Nanobody variants against the DM10 domain of nucleoside diphosphate kinase homolog 7

The target is the DM10 domain of human nucleoside diphosphate kinase homolog 7.

Target sequence: HSERFVFIAEWYDPNASLLRRYELLFYPGDGSVEMHDVKNHRTFLKRTKYDNLHLEDLFIGNKVNVFSRQLVLIDYGDQYTARQLGSRK

Starting nanobody, numbered sequentially along the chain: EVQLVESGGGVVQPGGSLRLSCAASGFIVRYSNLYWYRQAAGIERELIASITFEGDIKYVDSVKGRFTISRDNSENTMYLQMNSLRAEDTGLYYCAKKFSLLNIFASNLDEDSVVWGQGTLVTVSS

Predicted starting complex, target first:
Amino acid sequence: HSERFVFIAEWYDPNASLLRRYELLFYPGDGSVEMHDVKNHRTFLKRTKYDNLHLEDLFIGNKVNVFSRQLVLIDYGDQYTARQLGSRK
Amino acid sequence: EVQLVESGGGVVQPGGSLRLSCAASGFIVRYSNLYWYRQAAGIERELIASITFEGDIKYVDSVKGRFTISRDNSENTMYLQMNSLRAEDTGLYYCAKKFSLLNIFASNLDEDSVVWGQGTLVTVSS
Repeated sequence: HSERFVFIAEWYDPNASLLRRYELLFYPGDGSVEMHDVKNHRTFLKRTKYDNLHLEDLFIGNKVNVFSRQLVLIDYGDQYTARQLGSRK
Repeated sequence: EVQLVESGGGVVQPGGSLRLSCAASGFIVRYSNLYWYRQAAGIERELIASITFEGDIKYVDSVKGRFTISRDNSENTMYLQMNSLRAEDTGLYYCAKKFSLLNIFASNLDEDSVVWGQGTLVTVSS
């Protein structure tokens, strides 16, 4: 059973000159990540292992890199994540 | 932890005004979709106003023109200005934050996806 944490992330898309929102999922059991486009309700990044994101990186306001995109974590994506990670800073 | 605390309720005469506050901690009001609900005795909580993170505001018809939702991002607080109060506005008023959930239908009645405040009582009596 894969525990997962979900954040809302913003990415400034330089080609479109727009802020885009994604749901960023992190699975601490195997270090994998997954991303979904909030506006279009579709998968943006299928679940894959990603060694450069760790649980300690996941807090509101932090900037994280997922492959070539710098994301800002702006909110929790679900109540489980807020409860588990909500006292971190 | 994520918390919401309502204040500003009280007893007021019909036609009067109150301003409710919803102080947020553990998350950023500017980036959140936030809601006001109310609950009269013997009925389910009723959504009355909402503000999205983009600033889009909606009201139910029964309060439109009388109630104004707003937020102060520097104080991390949402407000509900209530004017022209009526007896039927009596009830417990709650603020709520809803989370964005993948592939899960969020509803205004889905309490597992919502953080609630404890409520503030508004009584409109002559």

All structures and binding effects here are computed predictions, and experiments might show something different.

The first mutant combines p.Ser100Leu and p.Leu101Lys in the binder's CDR3 loop, and predicted binding is essentially unchanged. Ser100 hydrogen bonds to target Glu23, whereas Leu100 rests against target Ile8 and Val38. Residue 101 only grazes Glu23 as either leucine or lysine. Nonpolar contact may compensate for the lost hydrogen bond, but even with additions elsewhere, including a hydrogen bond from binder Asn103 to target His36, there is no net gain. Neither substitution is kept.

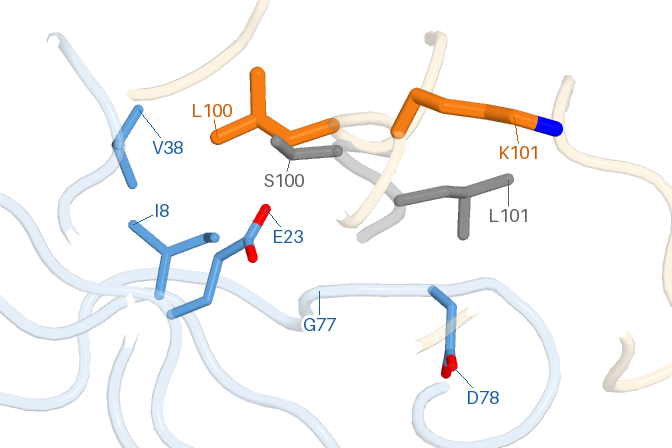
Substitutions p.Ser100Leu and p.Leu101Lys, with old side chains in gray, new ones in orange, and target Ile8, Glu23, Val38, Gly77 and Asp78 in blue. Only one of the repeated predictions is pictured each time, with dashes for its possible hydrogen bonds; a bond that most other predictions lack is treated as absent in the text.

The CDR3 substitution p.Leu102Arg has a neutral predicted effect. Leu102 lies against target Glu23, and although arginine could pair with that carboxylate, here it hardly reaches it. Binder Asn103 and Phe105 pick up contacts with target Asp78 and Leu25, respectively, without evident benefit. The starting design remains the parent sequence.

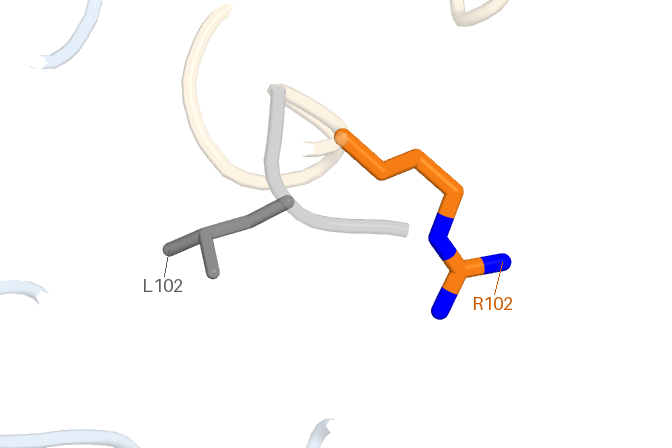
Substitution p.Leu102Arg, with the old binder laid onto the new pose and no target residue near enough to draw.

With p.Ser113Asn, also in CDR3, predicted binding is slightly stronger. Both serine and asparagine make only marginal contact with target Gln79, a helix residue, so the contacts do not explain the small gain. This mutant becomes the parent sequence.

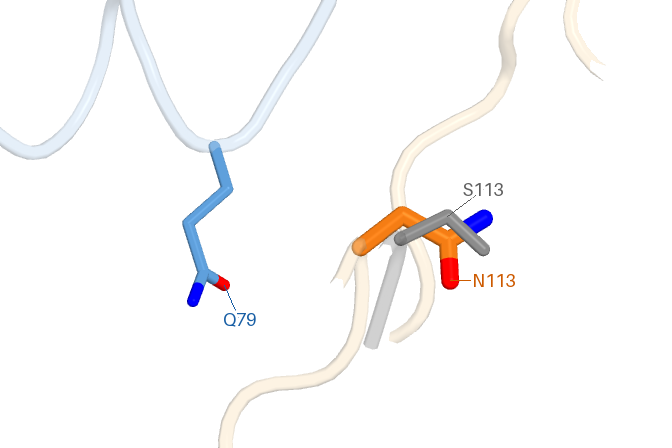
Substitution p.Ser113Asn beside target Gln79.

Pairing p.Tyr31Leu in CDR1 with p.Ser100Arg in CDR3 gives a far poorer predicted binder. In the parent sequence, Tyr31 sits against Ile74 on a target strand, and Ser100 now only brushes target Ile8, Glu23 and Gly77. The mutant cannot be placed reliably on the target, so there are no new contacts to interpret. Losing the aromatic ring or crowding position 100 could each be responsible, and both substitutions are dropped.

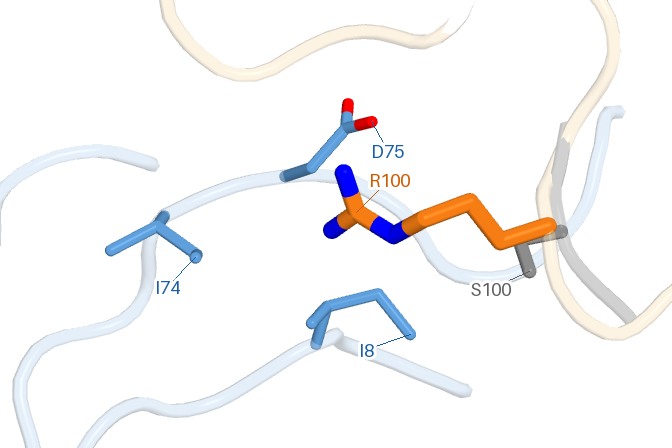
Substitution p.Ser100Arg with target Ile8, Ile74 and Asp75.

The CDR3 mutant carrying p.Ser100Gly and p.Glu111Asp outperforms the parent sequence in silico. Gly100 touches the target as lightly as serine does, now near Ile8, Tyr76 and Gly77, and neither acid at binder position 111 has a lasting partner. The pose shifts, however: binder Leu101 settles against target Ile8, while binder Phe99 loses contact with target Gly77. Glycine allows backbone conformations that other residues disfavor and may let the loop reseat, though its contribution cannot be separated from that of Asp111. Both are carried forward.

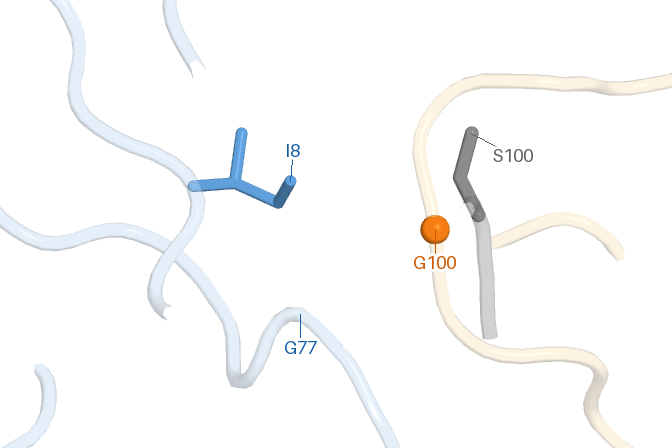
Substitution p.Ser100Gly with target Ile8 and Gly77.

For p.Tyr31Trp in CDR1 together with p.Asp112Tyr in CDR3, the predicted effect is negative. Trp31 retains the contact with target Ile74, and Tyr112 retains a backbone hydrogen bond to target Gln79. Some packing is added elsewhere, but binder Arg30 also comes close to target Arg21. Repulsion between these positive charges may contribute to the loss, which cannot be assigned to either substitution. The parent sequence stands.

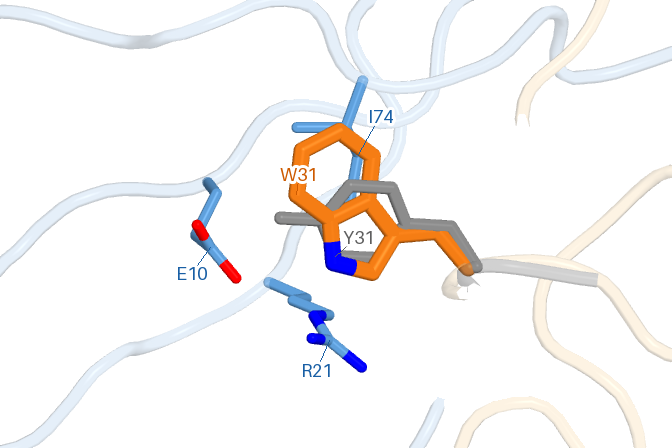
Substitution p.Tyr31Trp with target Glu10, Arg21 and Ile74.

In CDR2, p.Phe53Tyr leaves predicted binding about where it is. Either ring lies against Arg21 on a target strand. Aromatic rings are good partners for arginine, and the added hydroxyl appears to offer nothing further. Phe53 stays.

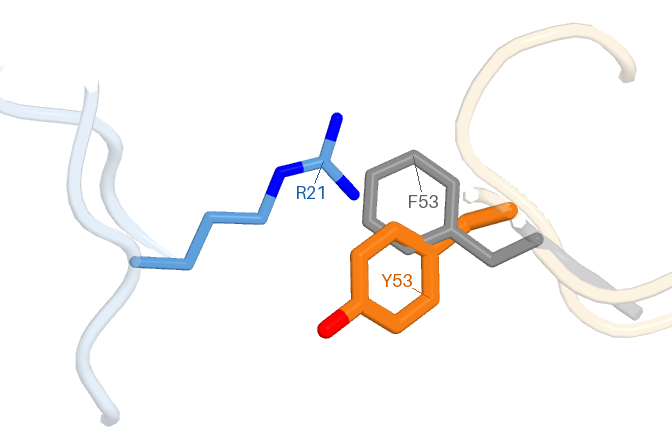
Substitution p.Phe53Tyr beside target Arg21.

Combining p.Phe53Tyr with the CDR1 substitution p.Arg30Ile gives a mutant on a par with the parent sequence in silico. Tyr53 again meets target Arg21, while neither arginine nor isoleucine at binder position 30 holds a steady contact. The charge there seems dispensable in this pose, and neither change is adopted.

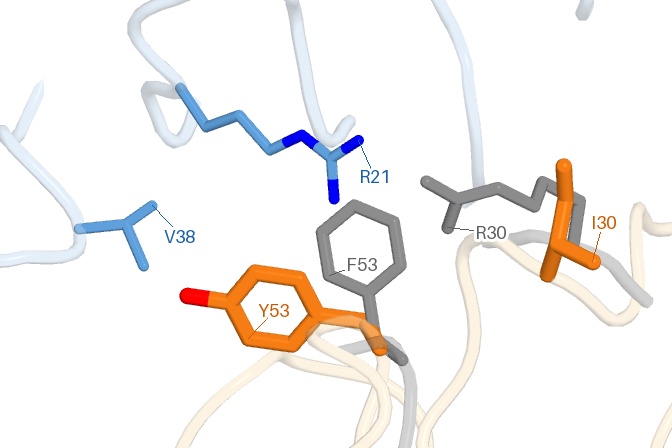
Substitutions p.Phe53Tyr and p.Arg30Ile with target Arg21 and Val38.

When p.Tyr31Trp is joined by p.Asn113His, predicted binding is much weaker. In the parent sequence, Asn113 now rests on target Asp78 and hydrogen bonds to the backbone of Gln79, and histidine keeps only the packing. The larger Trp31 extends beyond target Ile74 to the loop residues Ile60 and Gly61, and the pose shifts. Binder Val2 and Leu101 lose their packing against target Tyr76 and Ile8, while binder Asp112 gives up its hydrogen bond to Gln79 and approaches the like-charged Asp78.

A new salt bridge from binder Asp111 to target Arg83 does not rescue the mutant. Added contacts can evidently come at the expense of existing ones, although either substitution could be the cause here. Both are discarded.

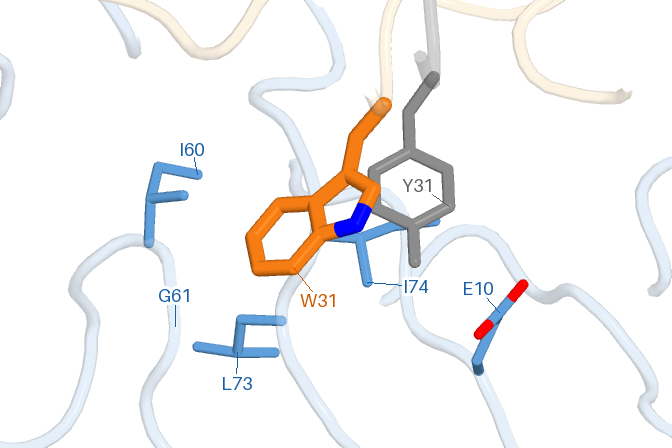
Substitution p.Tyr31Trp among target Glu10, Ile60, Gly61, Leu73 and Ile74.

Applied to the current parent sequence, p.Leu102Arg yields a better predicted binder. Leu102 now lies against target Val38. Arginine preserves that contact and adds a salt bridge to target Glu23, as suits a side chain with a nonpolar stem and a charged tip. The same substitution is neutral in the starting design, so the intervening pose shift plausibly brings the charges within reach. A substitution's value can thus depend on its background. Arg102 joins the parent sequence.

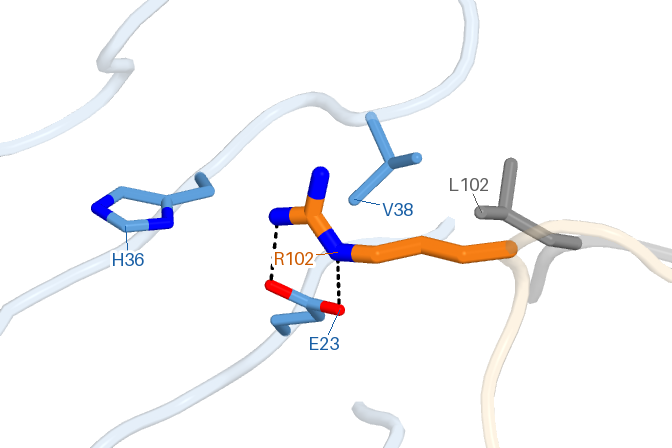
Substitution p.Leu102Arg with target Glu23, His36 and Val38.

The CDR3 mutant p.Phe99Tyr underperforms by a wide margin in silico. Both rings contact target Tyr76, Asp78, Gln79 and Ala82, where a strand leads through a loop into a helix. Elsewhere, binder Arg102 loses both Glu23 and Val38, binder Val2 leaves Tyr76, and binder Arg30 nears target Arg21. Gains such as a backbone hydrogen bond between binder Gly100 and target Gly77 do not compensate. The site probably cannot accommodate the hydroxyl without disturbing the wider interface, and Phe99 is retained.

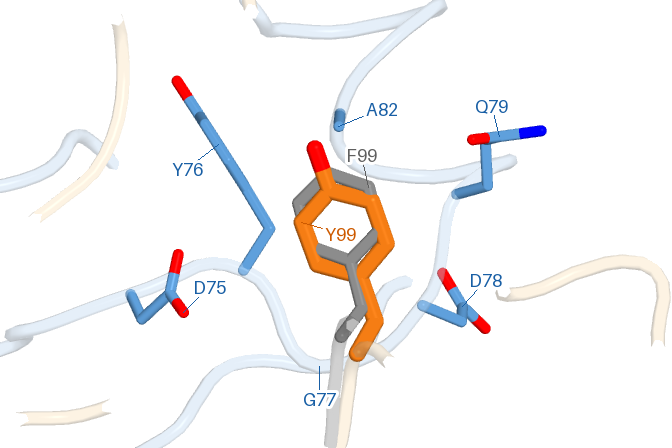
Substitution p.Phe99Tyr with target Asp75 through Gln79 and Ala82.

With p.Asp112Gly, predicted binding hardly moves. Asp112 only skims target Gln79 in the current parent sequence, and glycine does likewise, which suggests that the side chain contributes little. A new hydrogen bond from the backbone of binder Val114 to Gln79 brings no clear advantage, and the substitution is not kept.

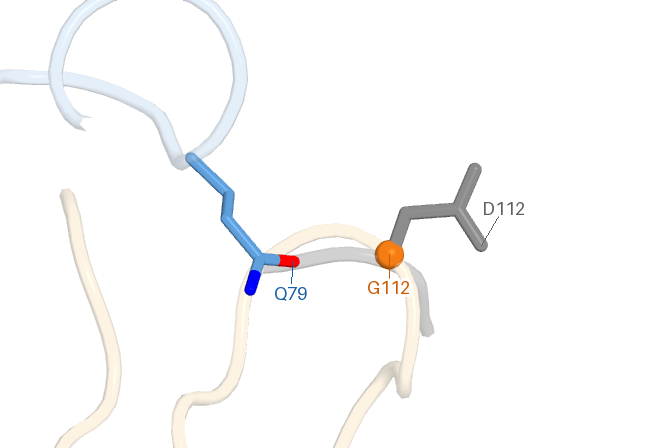
Substitution p.Asp112Gly beside target Gln79.

The predicted effect of p.Tyr31Ile with p.Arg102Asn is strongly negative. Ile31 still contacts target Ile74. The short, neutral Asn102 hydrogen bonds to target His41 but forfeits the salt bridge to Glu23 and the packing against Val38. That loss is a plausible cause, and new backbone hydrogen bonds from binder Gly100 and Val114 do not offset it, but removing the ring at position 31 may also matter. The parent sequence is unchanged.

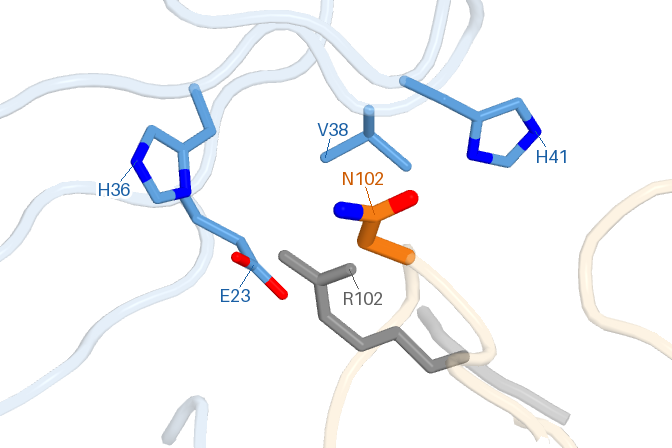
Substitution p.Arg102Asn with target Glu23, His36, Val38 and His41.

On its own, p.Tyr31Phe gives a comparable predicted binder. Phenylalanine sits against target Ile74 as tyrosine does, implying that this hydrophobic contact has little need of the hydroxyl. Tyr31 remains in place.

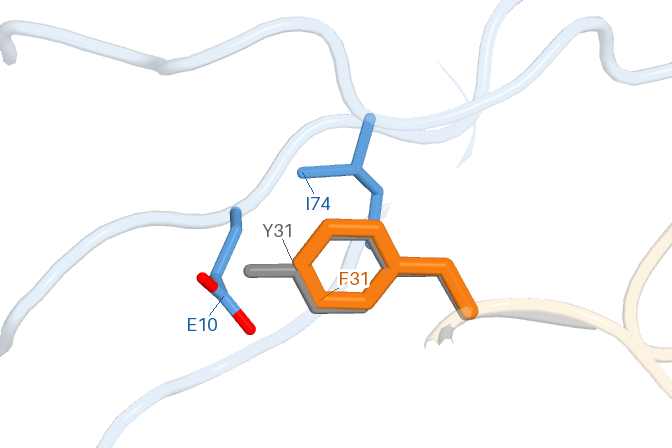
Substitution p.Tyr31Phe with target Glu10 and Ile74.

After p.Arg102Lys, predicted binding is slightly weaker. Lysine keeps the positive charge and the contact with target Val38, but the salt bridge to target Glu23 disappears. Arginine's longer reach and broad guanidinium group probably make it easier to engage both residues at once, and Arg102 is kept.

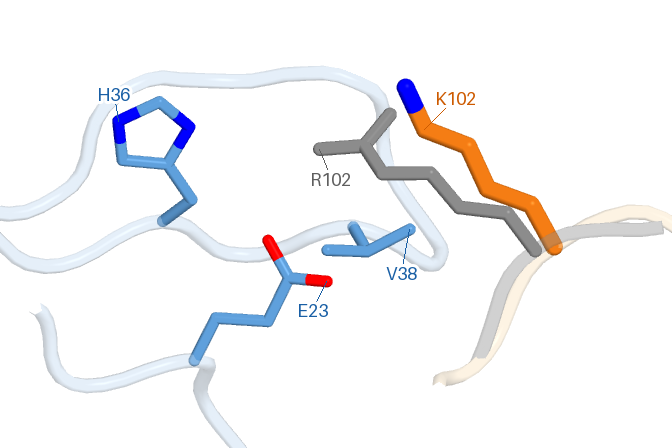
Substitution p.Arg102Lys with target Glu23, His36 and Val38.

The best design overall carries p.Ser100Gly, p.Leu102Arg, p.Glu111Asp and p.Ser113Asn, all in CDR3. It is a far better predicted binder than the starting nanobody, and its interface is modelled with moderate confidence.

Final sequence: EVQLVESGGGVVQPGGSLRLSCAASGFIVRYSNLYWYRQAAGIERELIASITFEGDIKYVDSVKGRFTISRDNSENTMYLQMNSLRAEDTGLYYCAKKFGLRNIFASNLDDDNVVWGQGTLVTVSS

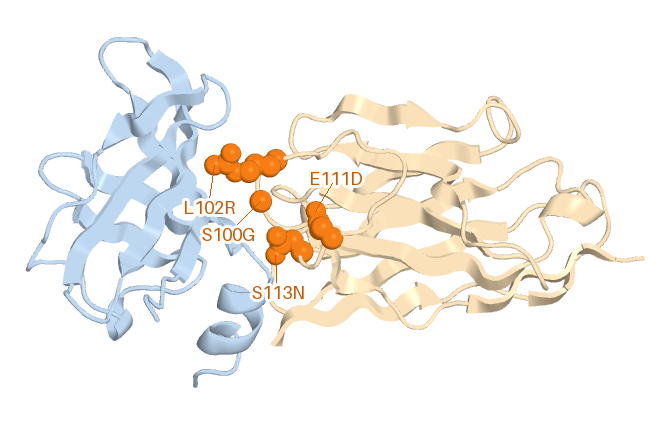
The whole final complex, with the target in pale blue, the binder in pale orange, and side chains that differ from the start as orange spheres.

Against this target, the predictions favor a CDR3 with phenylalanine at position 99, set against target Tyr76, Asp78, Gln79 and Ala82, and arginine at 102, spanning target Glu23 and Val38. The arginine's benefit appears in a loop that already has Gly100 and Asp111, which are supported only as a pair, and Asn113, which hydrogen bonds to the target backbone at Gln79. In that loop, Leu101 covers the nonpolar target residues Ile8 and Val38.

Outside CDR3, the predictions accept either tyrosine or phenylalanine at binder position 31, against target Ile74, and at 53, against target Arg21. The modelled interface also includes a salt bridge from binder Lys97 to target Asp75, packing of binder Val2 and Ile28 against target Tyr76 and Ile60, and a backbone hydrogen bond from binder Glu1 to target Gly86, although no mutant tests these positions.

The predictions argue most clearly against tyrosine at 99, and mildly against lysine at 102. They also disfavor the double mutants containing tryptophan, leucine or isoleucine at 31, where the accompanying Arg100, Asn102, Tyr112 or His113 may account for some or all of the loss.